User: The target is a ubiquitin-like protein from Bdelloidea, possibly a single domain of it: MTSIPVSIKHGGTTYHMHLDNQSDISKSEQFNLIANHIHIPSDRLKLIYKGKRYTKDNWHDLSLISNMNFLSIGEQNEDETNIDTKDIECIMHQLKVDRNTAVRALKLHPNTIDAILYLGNK

The starting nanobody, numbered sequentially along its chain, is: DVQLVESGGGLVQAGGSLRLSCAASGFTVSDYYMYWGRQAPGKGREWVSGIAGKSGLKAYASSVKGRFTISRDNAKNTLYLQMNNLKPEDTALYYCVKDVHGPGEEYNGDEPLLYWGQGTQVTVSS

Reply: Every structure and binding outcome here is a computer prediction, not a measurement.

User: What does Y33H+S55G do to the nanobody?

Reply: Y33 is in CDR1 and S55 in CDR2. Neither has known contacts, because the starting design has no reliable placement on the target. The variant is predicted to bind more weakly. Its placement is just as uncertain, so contacts cannot explain the drop.

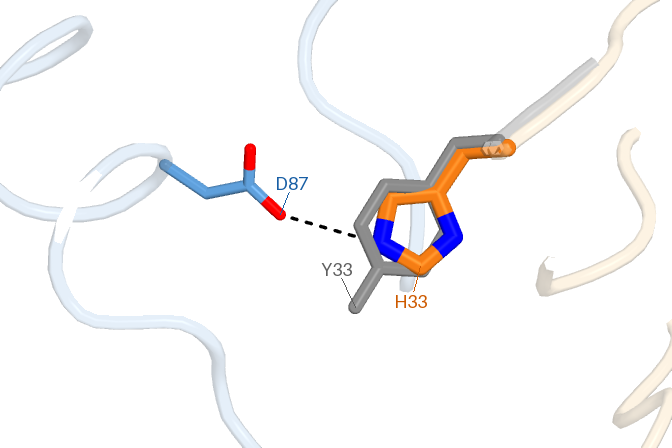
Y33H near target D87, with the old binder laid onto the new pose; close-ups show old side chains in gray, new ones in orange and target residues in blue. Dashes in these pictures mark polar contacts in a single prediction; some don't hold up in repeat predictions, and the text doesn't count them.

User: And G50T+L57I, both in CDR2 and also without known contacts?

Reply: This pair is predicted to destabilize the complex. Both new residues branch close to the backbone, but with no trustworthy pose, the cause stays open. The starting design remains the parent.

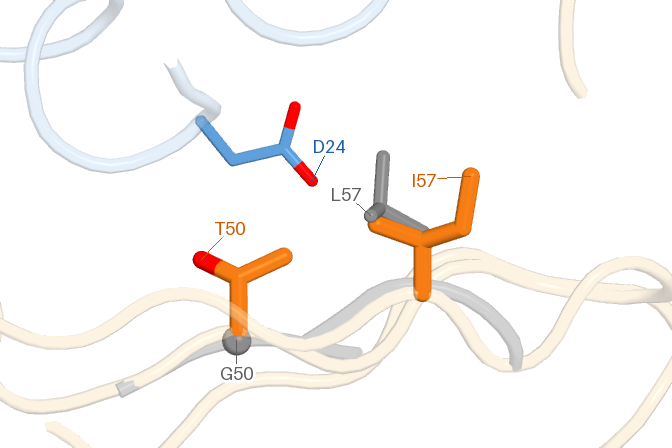
G50T+L57I near target D24, with the old binder laid onto the new pose.

User: What about Y107Q in CDR3, where the tyrosine has no defined partner?

Reply: The variant is predicted to bind more tightly and becomes the parent. It now has a credible pose, with Q107 resting against the target's loop residues P41 and S42. Its backbone hydrogen-bonds to S42, and its side chain to the S42 backbone. Glutamine's flexible amide suits an exposed backbone, and may help settle CDR3 here.

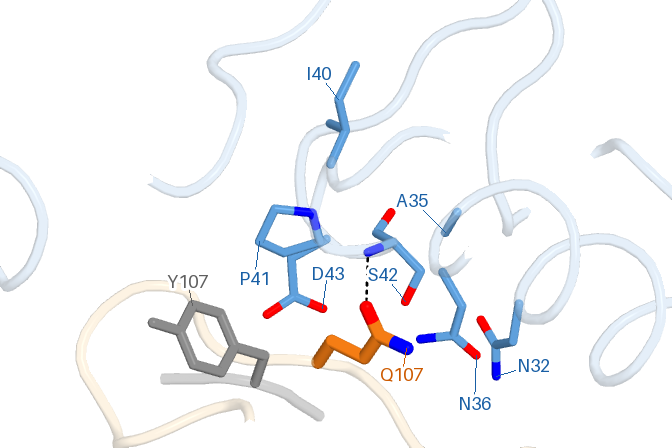
Y107Q with target N32, N36, P41, S42 and D43.

User: How does Y33F+D99P compare with that parent?

Reply: Binder Y33 lies against N32 and L33 on a target helix and hydrogen-bonds to N32, while D99 in CDR3 grazes target N36. The pair is predicted to weaken binding, and the pose becomes uncertain. Phenylalanine lacks the hydroxyl for that hydrogen bond and proline constrains the loop, so either could be responsible.

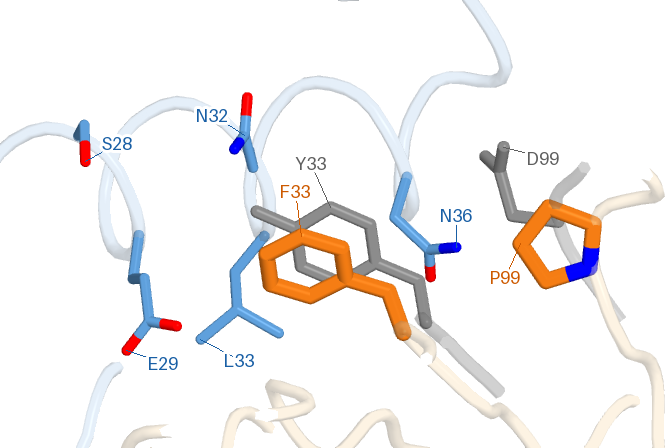
Y33F+D99P with target E29, N32, L33 and N36.

User: In CDR2, S55 hydrogen-bonds to target E29, and K58 pairs backbone to backbone with target D20. What happens with S55H+K58Y?

Reply: It is predicted to bind far more weakly, with no dependable pose. Histidine may not fit where the small serine meets the glutamate. Tyrosine could in principle keep the backbone bond, but the two effects cannot be separated.

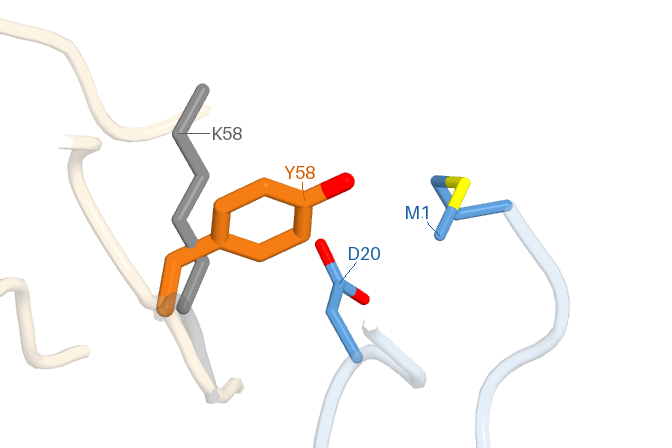
K58Y laid onto the parent's pose, with target M1 and D20.

User: What about Y35V+G109P?

Reply: Y35 in CDR1 only brushes target H39, and G109 in CDR3 brushes target P41, R44 and R99. The pair is predicted to destabilize the complex severely, leaving no clear placement. Such light contacts hardly explain that. The tyrosine may support the nanobody's own loops, or CDR3 may need glycine's flexibility.

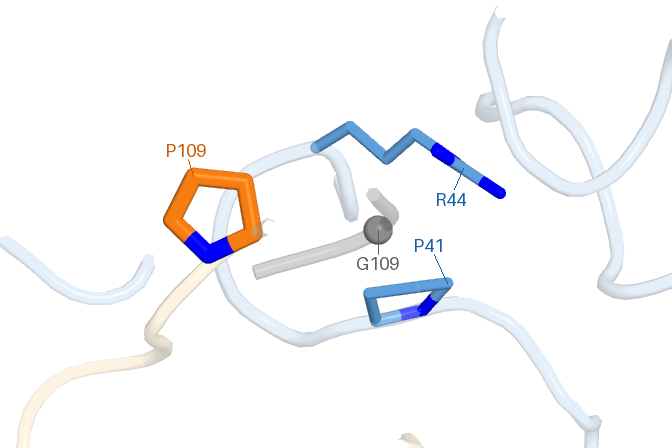
G109P laid onto the parent's pose, with target P41 and R44.

User: Binder Y33 touches target N32 and L33, and P112 in CDR3 leans on target E89. How does Y33D+P112I fare?

Reply: Weaker binding is predicted, and the pose is unresolved. Aspartate gives up the ring and puts a negative charge near target E29, while isoleucine removes proline's restraint on the loop. Either might hurt.

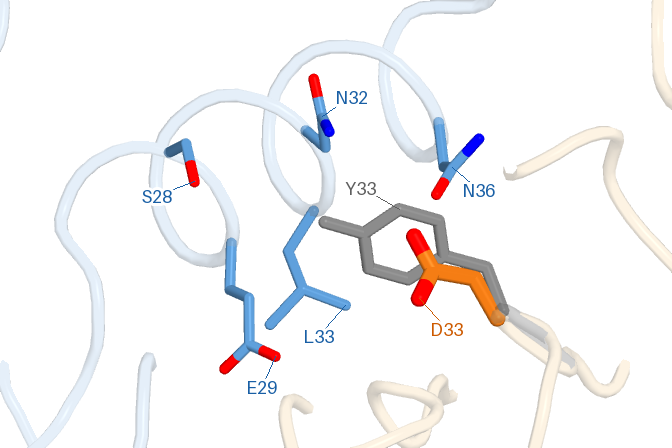
Y33D laid onto the parent's pose, with target E29, N32, L33 and N36.

User: What does I51F+L57W do in CDR2?

Reply: I51 skims target L33, and L57 nestles among target D20, Q22, I25, Q30 and L33. The variant is predicted to bind more weakly and cannot be placed reliably. Position 57 is already closely surrounded, so tryptophan may crowd it, though the phenylalanine could also disturb CDR2.

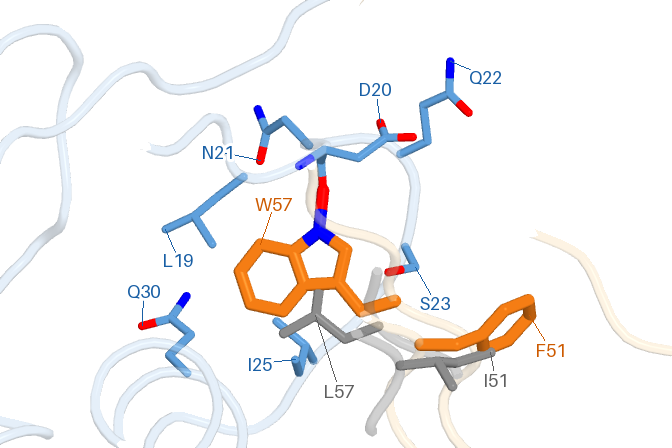
I51F+L57W with target D20, Q22, I25 and Q30.

User: In CDR3, the E105 backbone hydrogen-bonds to target N32, and G109 sits lightly by target P41, R44 and R99. What comes of E105Y+G109Y?

Reply: These substitutions are predicted to destabilize the complex, and no convincing pose remains. The added rings may keep the loop from taking its shape, but neither is tested alone.

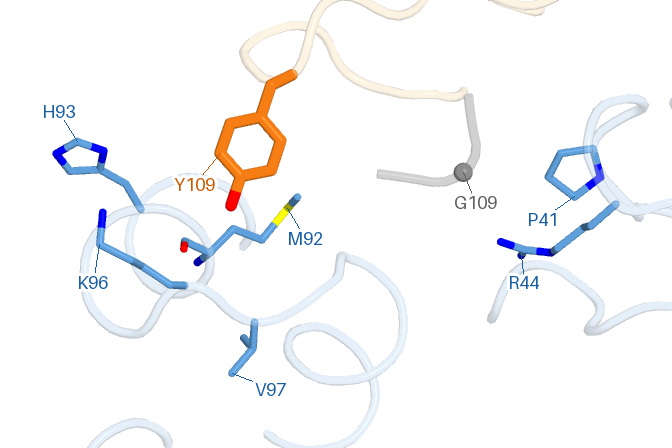
G109Y laid onto the parent's pose, with target P41, R44, M92 and K96.

User: Binder D110, also in CDR3, presses against target D98, like charge beside like charge. What does D110Y do?

Reply: Predicted binding is essentially unchanged, so the parent stays. Y110 removes the repulsion but makes only glancing contact with target R44, D98 and R99. The binder's K54 backbone gains a hydrogen bond to target E29. Meanwhile, binder E106 leaves target K56, and Q107 loses its contact with P41 and its bond to the S42 backbone. The gains and losses seem to cancel.

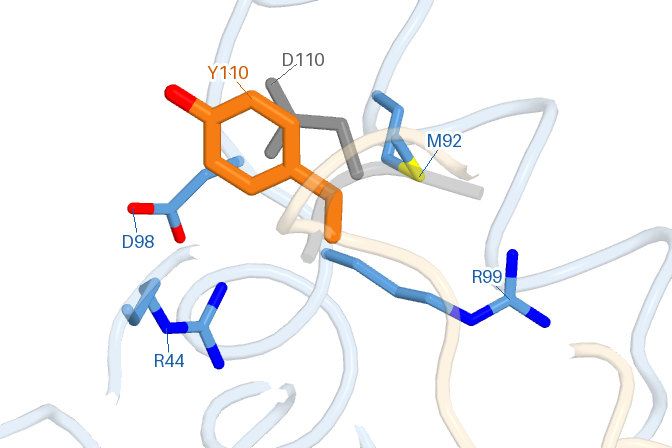
D110Y with target R44, M92, D98 and R99.

User: And A59W+P112N?

Reply: A59 in CDR2 sits against L19 on a target strand, and binder P112 against target E89. The variant is predicted to bind much more weakly, with its placement in doubt. Tryptophan is probably too large for the alanine's space, although losing the proline may matter too.

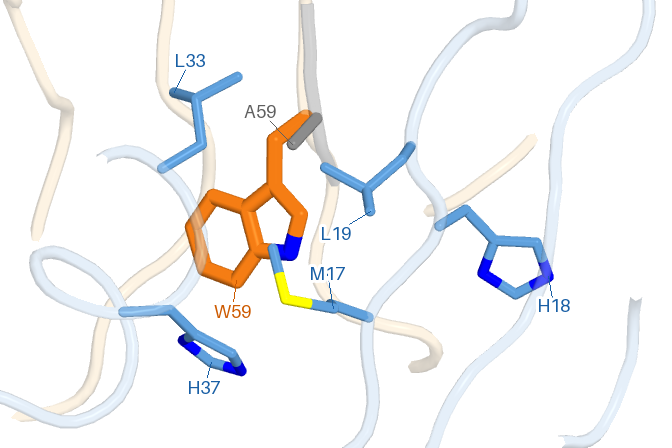
A59W laid onto the parent's pose, with target M17, L19, L33 and H37.

User: In CDR2, G53 has no consistent partner, while L57 contacts target D20, Q22, I25, Q30 and L33. What about G53P+L57A?

Reply: The pair is predicted to stabilize the complex greatly, and this variant becomes the parent. P53 now rests on target E29, the binder's K54 backbone hydrogen-bonds to E29, and A57 keeps only target I25. Framework R45 trades its salt bridge with target D79 for contact with T81, and binder E106 leaves target K56.

Proline may hold CDR2 in a shape that fits the helix, and alanine may let it sit closer. That would agree with the predicted losses in the rounds with isoleucine or tryptophan at 57, but no round isolates either position.

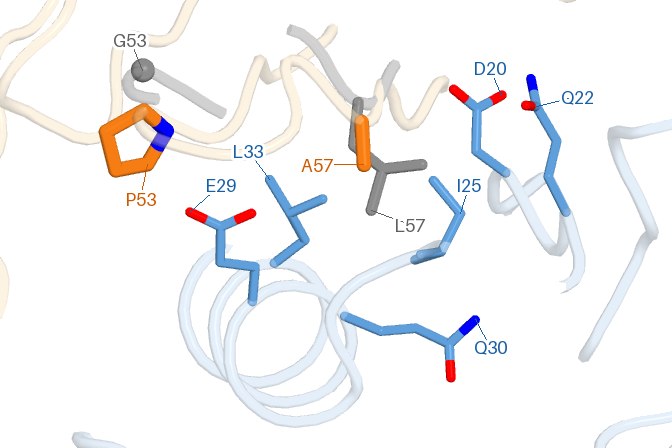
G53P+L57A with target D20, I25, E29, Q30 and L33.

User: In this parent, Y35 lies against target N36, and S55 hydrogen-bonds to target E29 through both backbone and side chain. What does Y35W+S55G do?

Reply: Much weaker binding is predicted. W35 still reaches N36, but G55 has no lasting contact, and binder P53 and K54 lose their contact and hydrogen bond with E29. This suggests that serine helps anchor CDR2, though the tryptophan may also shift the binder.

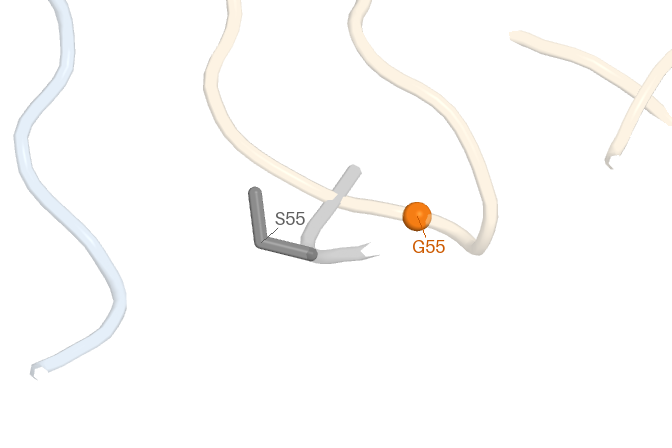
S55G with the old binder laid onto the new pose, and no target residue close enough to draw.

User: How about Y35D+G56A?

Reply: Binder Y35 contacts target N36, and G56 in CDR2 just reaches target D20 and E29. A large destabilization is predicted, and the pose is no longer credible. Aspartate cannot supply the ring's broad surface, and alanine may strain a turn that needs glycine.

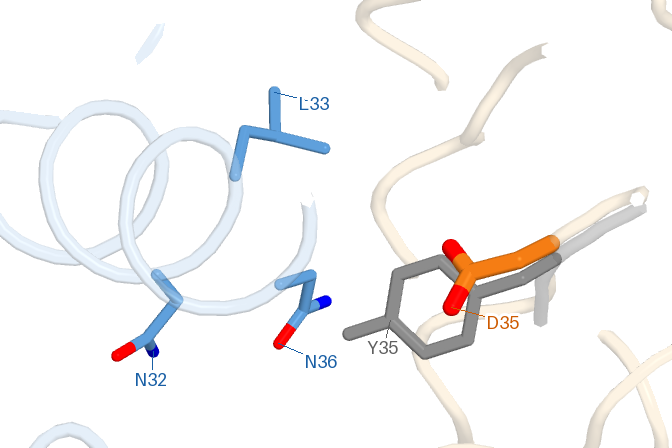
Y35D with target N32, L33 and N36.

User: What does D110Y do in this parent, where D110 has no regular contact?

Reply: Here it is predicted to bind more weakly. Y110 meets target M92, and binder D99 gains a hydrogen bond to target N36, but binder R45 leaves target T81 and P53 leaves E29. As before, tyrosine costs contacts elsewhere, and this time there is apparently no repulsion for it to relieve.

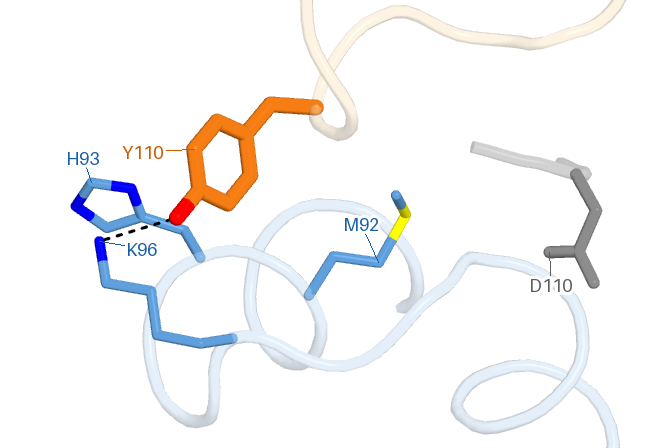
D110Y with target M92, H93 and K96, the old binder laid onto the new pose.

User: Binder P112 also has no persistent contact in this parent. What about P112I alone?

Reply: It is predicted to destabilize the complex sharply. Yet I112 touches target P41 and forms a backbone hydrogen bond to target R99, while binder R45 and A52 gain contact with target D79 and L33, respectively. The contacts do not explain the loss. Proline probably shapes CDR3, which would fit the earlier pairs that replace it.

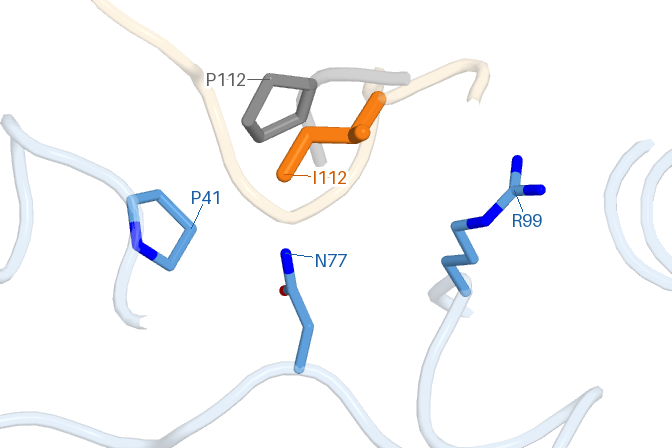
P112I with target P41, N77 and R99.

User: In CDR3, Q107 now only grazes target D43, and E111 grazes target R99. What happens with Q107Y+E111K?

Reply: This variant is predicted to bind more tightly and becomes the parent. The restored Y107 lies against target P41, with a backbone hydrogen bond to D43. K111 sits loosely near target E89 and R99. Binder H101 gains a hydrogen bond to D43 and the G109 backbone gains one to R99, while Y33 loses its bond to target N32.

Lysine may suit the acidic E89, but neither substitution can take the credit alone. Since replacing Y107 helps in the starting design, the preferred residue there seems to depend on the rest of the binder.

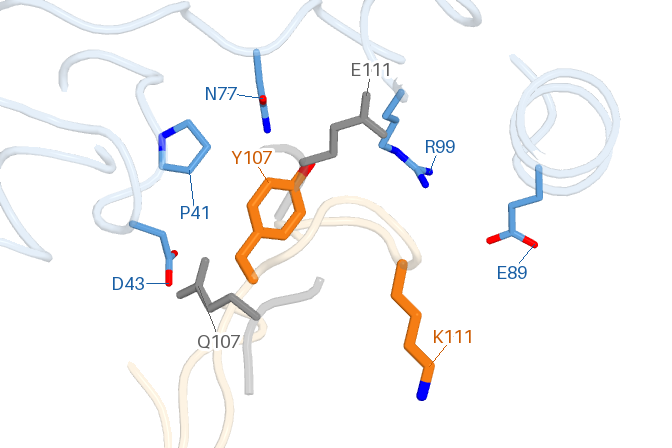
Q107Y+E111K with target P41, D43, E89 and R99.

User: Binder Y33 now rests on target E29, N32 and L33, and the G109 backbone bonds to target R99. What does Y33E+G109P do?

Reply: It is predicted to bind far more weakly, with no reliable pose. Glutamate would replace the ring with a negative charge beside E29, and proline could distort the backbone that meets R99. Both are plausible causes.

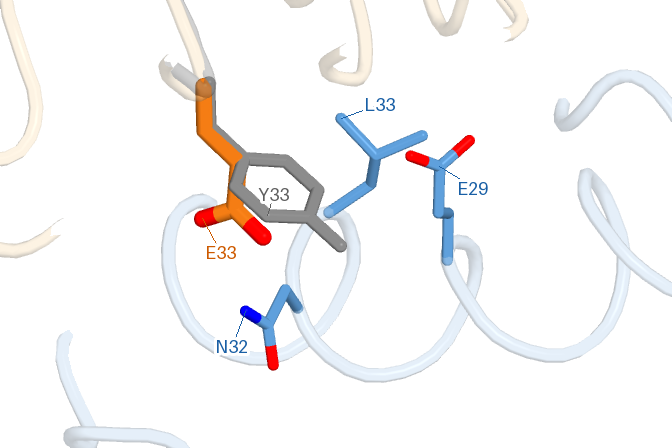
Y33E laid onto the parent's pose, with target E29, N32 and L33.

User: Which design is best overall, and what does this target want from a binder?

Reply: The best carries G53P+L57A+E111K, with position 107 back at tyrosine. It is predicted to bind far more tightly than the start, in a confidently modelled pose.

Its sequence is: DVQLVESGGGLVQAGGSLRLSCAASGFTVSDYYMYWGRQAPGKGREWVSGIAPKSGAKAYASSVKGRFTISRDNAKNTLYLQMNNLKPEDTALYYCVKDVHGPGEEYNGDKPLLYWGQGTQVTVSS

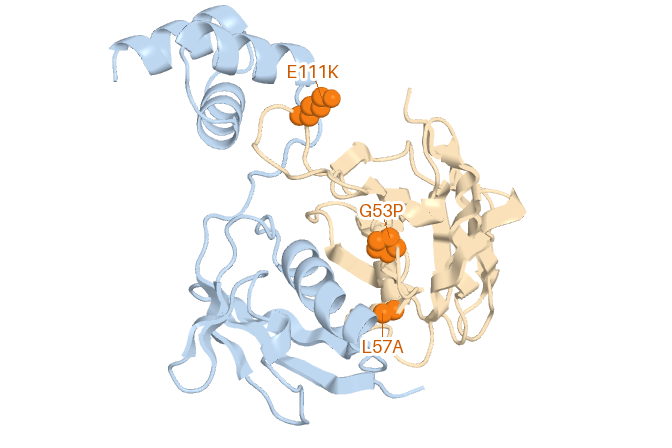
The whole final complex, with the target in pale blue, the binder in pale orange and side chains that differ from the start as orange spheres.

The predictions favor a compact CDR2 against the target helix around E29. Binder A52, P53 and K54 contact E29, and the small, polar S55 hydrogen-bonds to it. Alanines suit 57 and 59, beside target S26 and L19, respectively. Aromatic Y33, Y35 and framework W47 cover the helix from E29 to H37. Binder K58, Y60 and S62 pair their backbones with the target strand at D20, H18 and H16, and framework R45 and K65 hydrogen-bond to target T81 and S3.

In CDR3, the predictions favor Y107 against target P41, H101 bonded to D43, E106 in a salt bridge with K56, and K111 near E89. They also favor a flexible G109 and a rigid P112 beside target R99.

They disfavor bulky residues in CDR2, acidic replacements for Y33 or Y35, and changes to S55 or G109, although that evidence comes from paired substitutions. Tyrosine at 110 brings no predicted benefit. The clearest single warning is to keep P112, since isoleucine there adds contacts and is still predicted to bind far more weakly.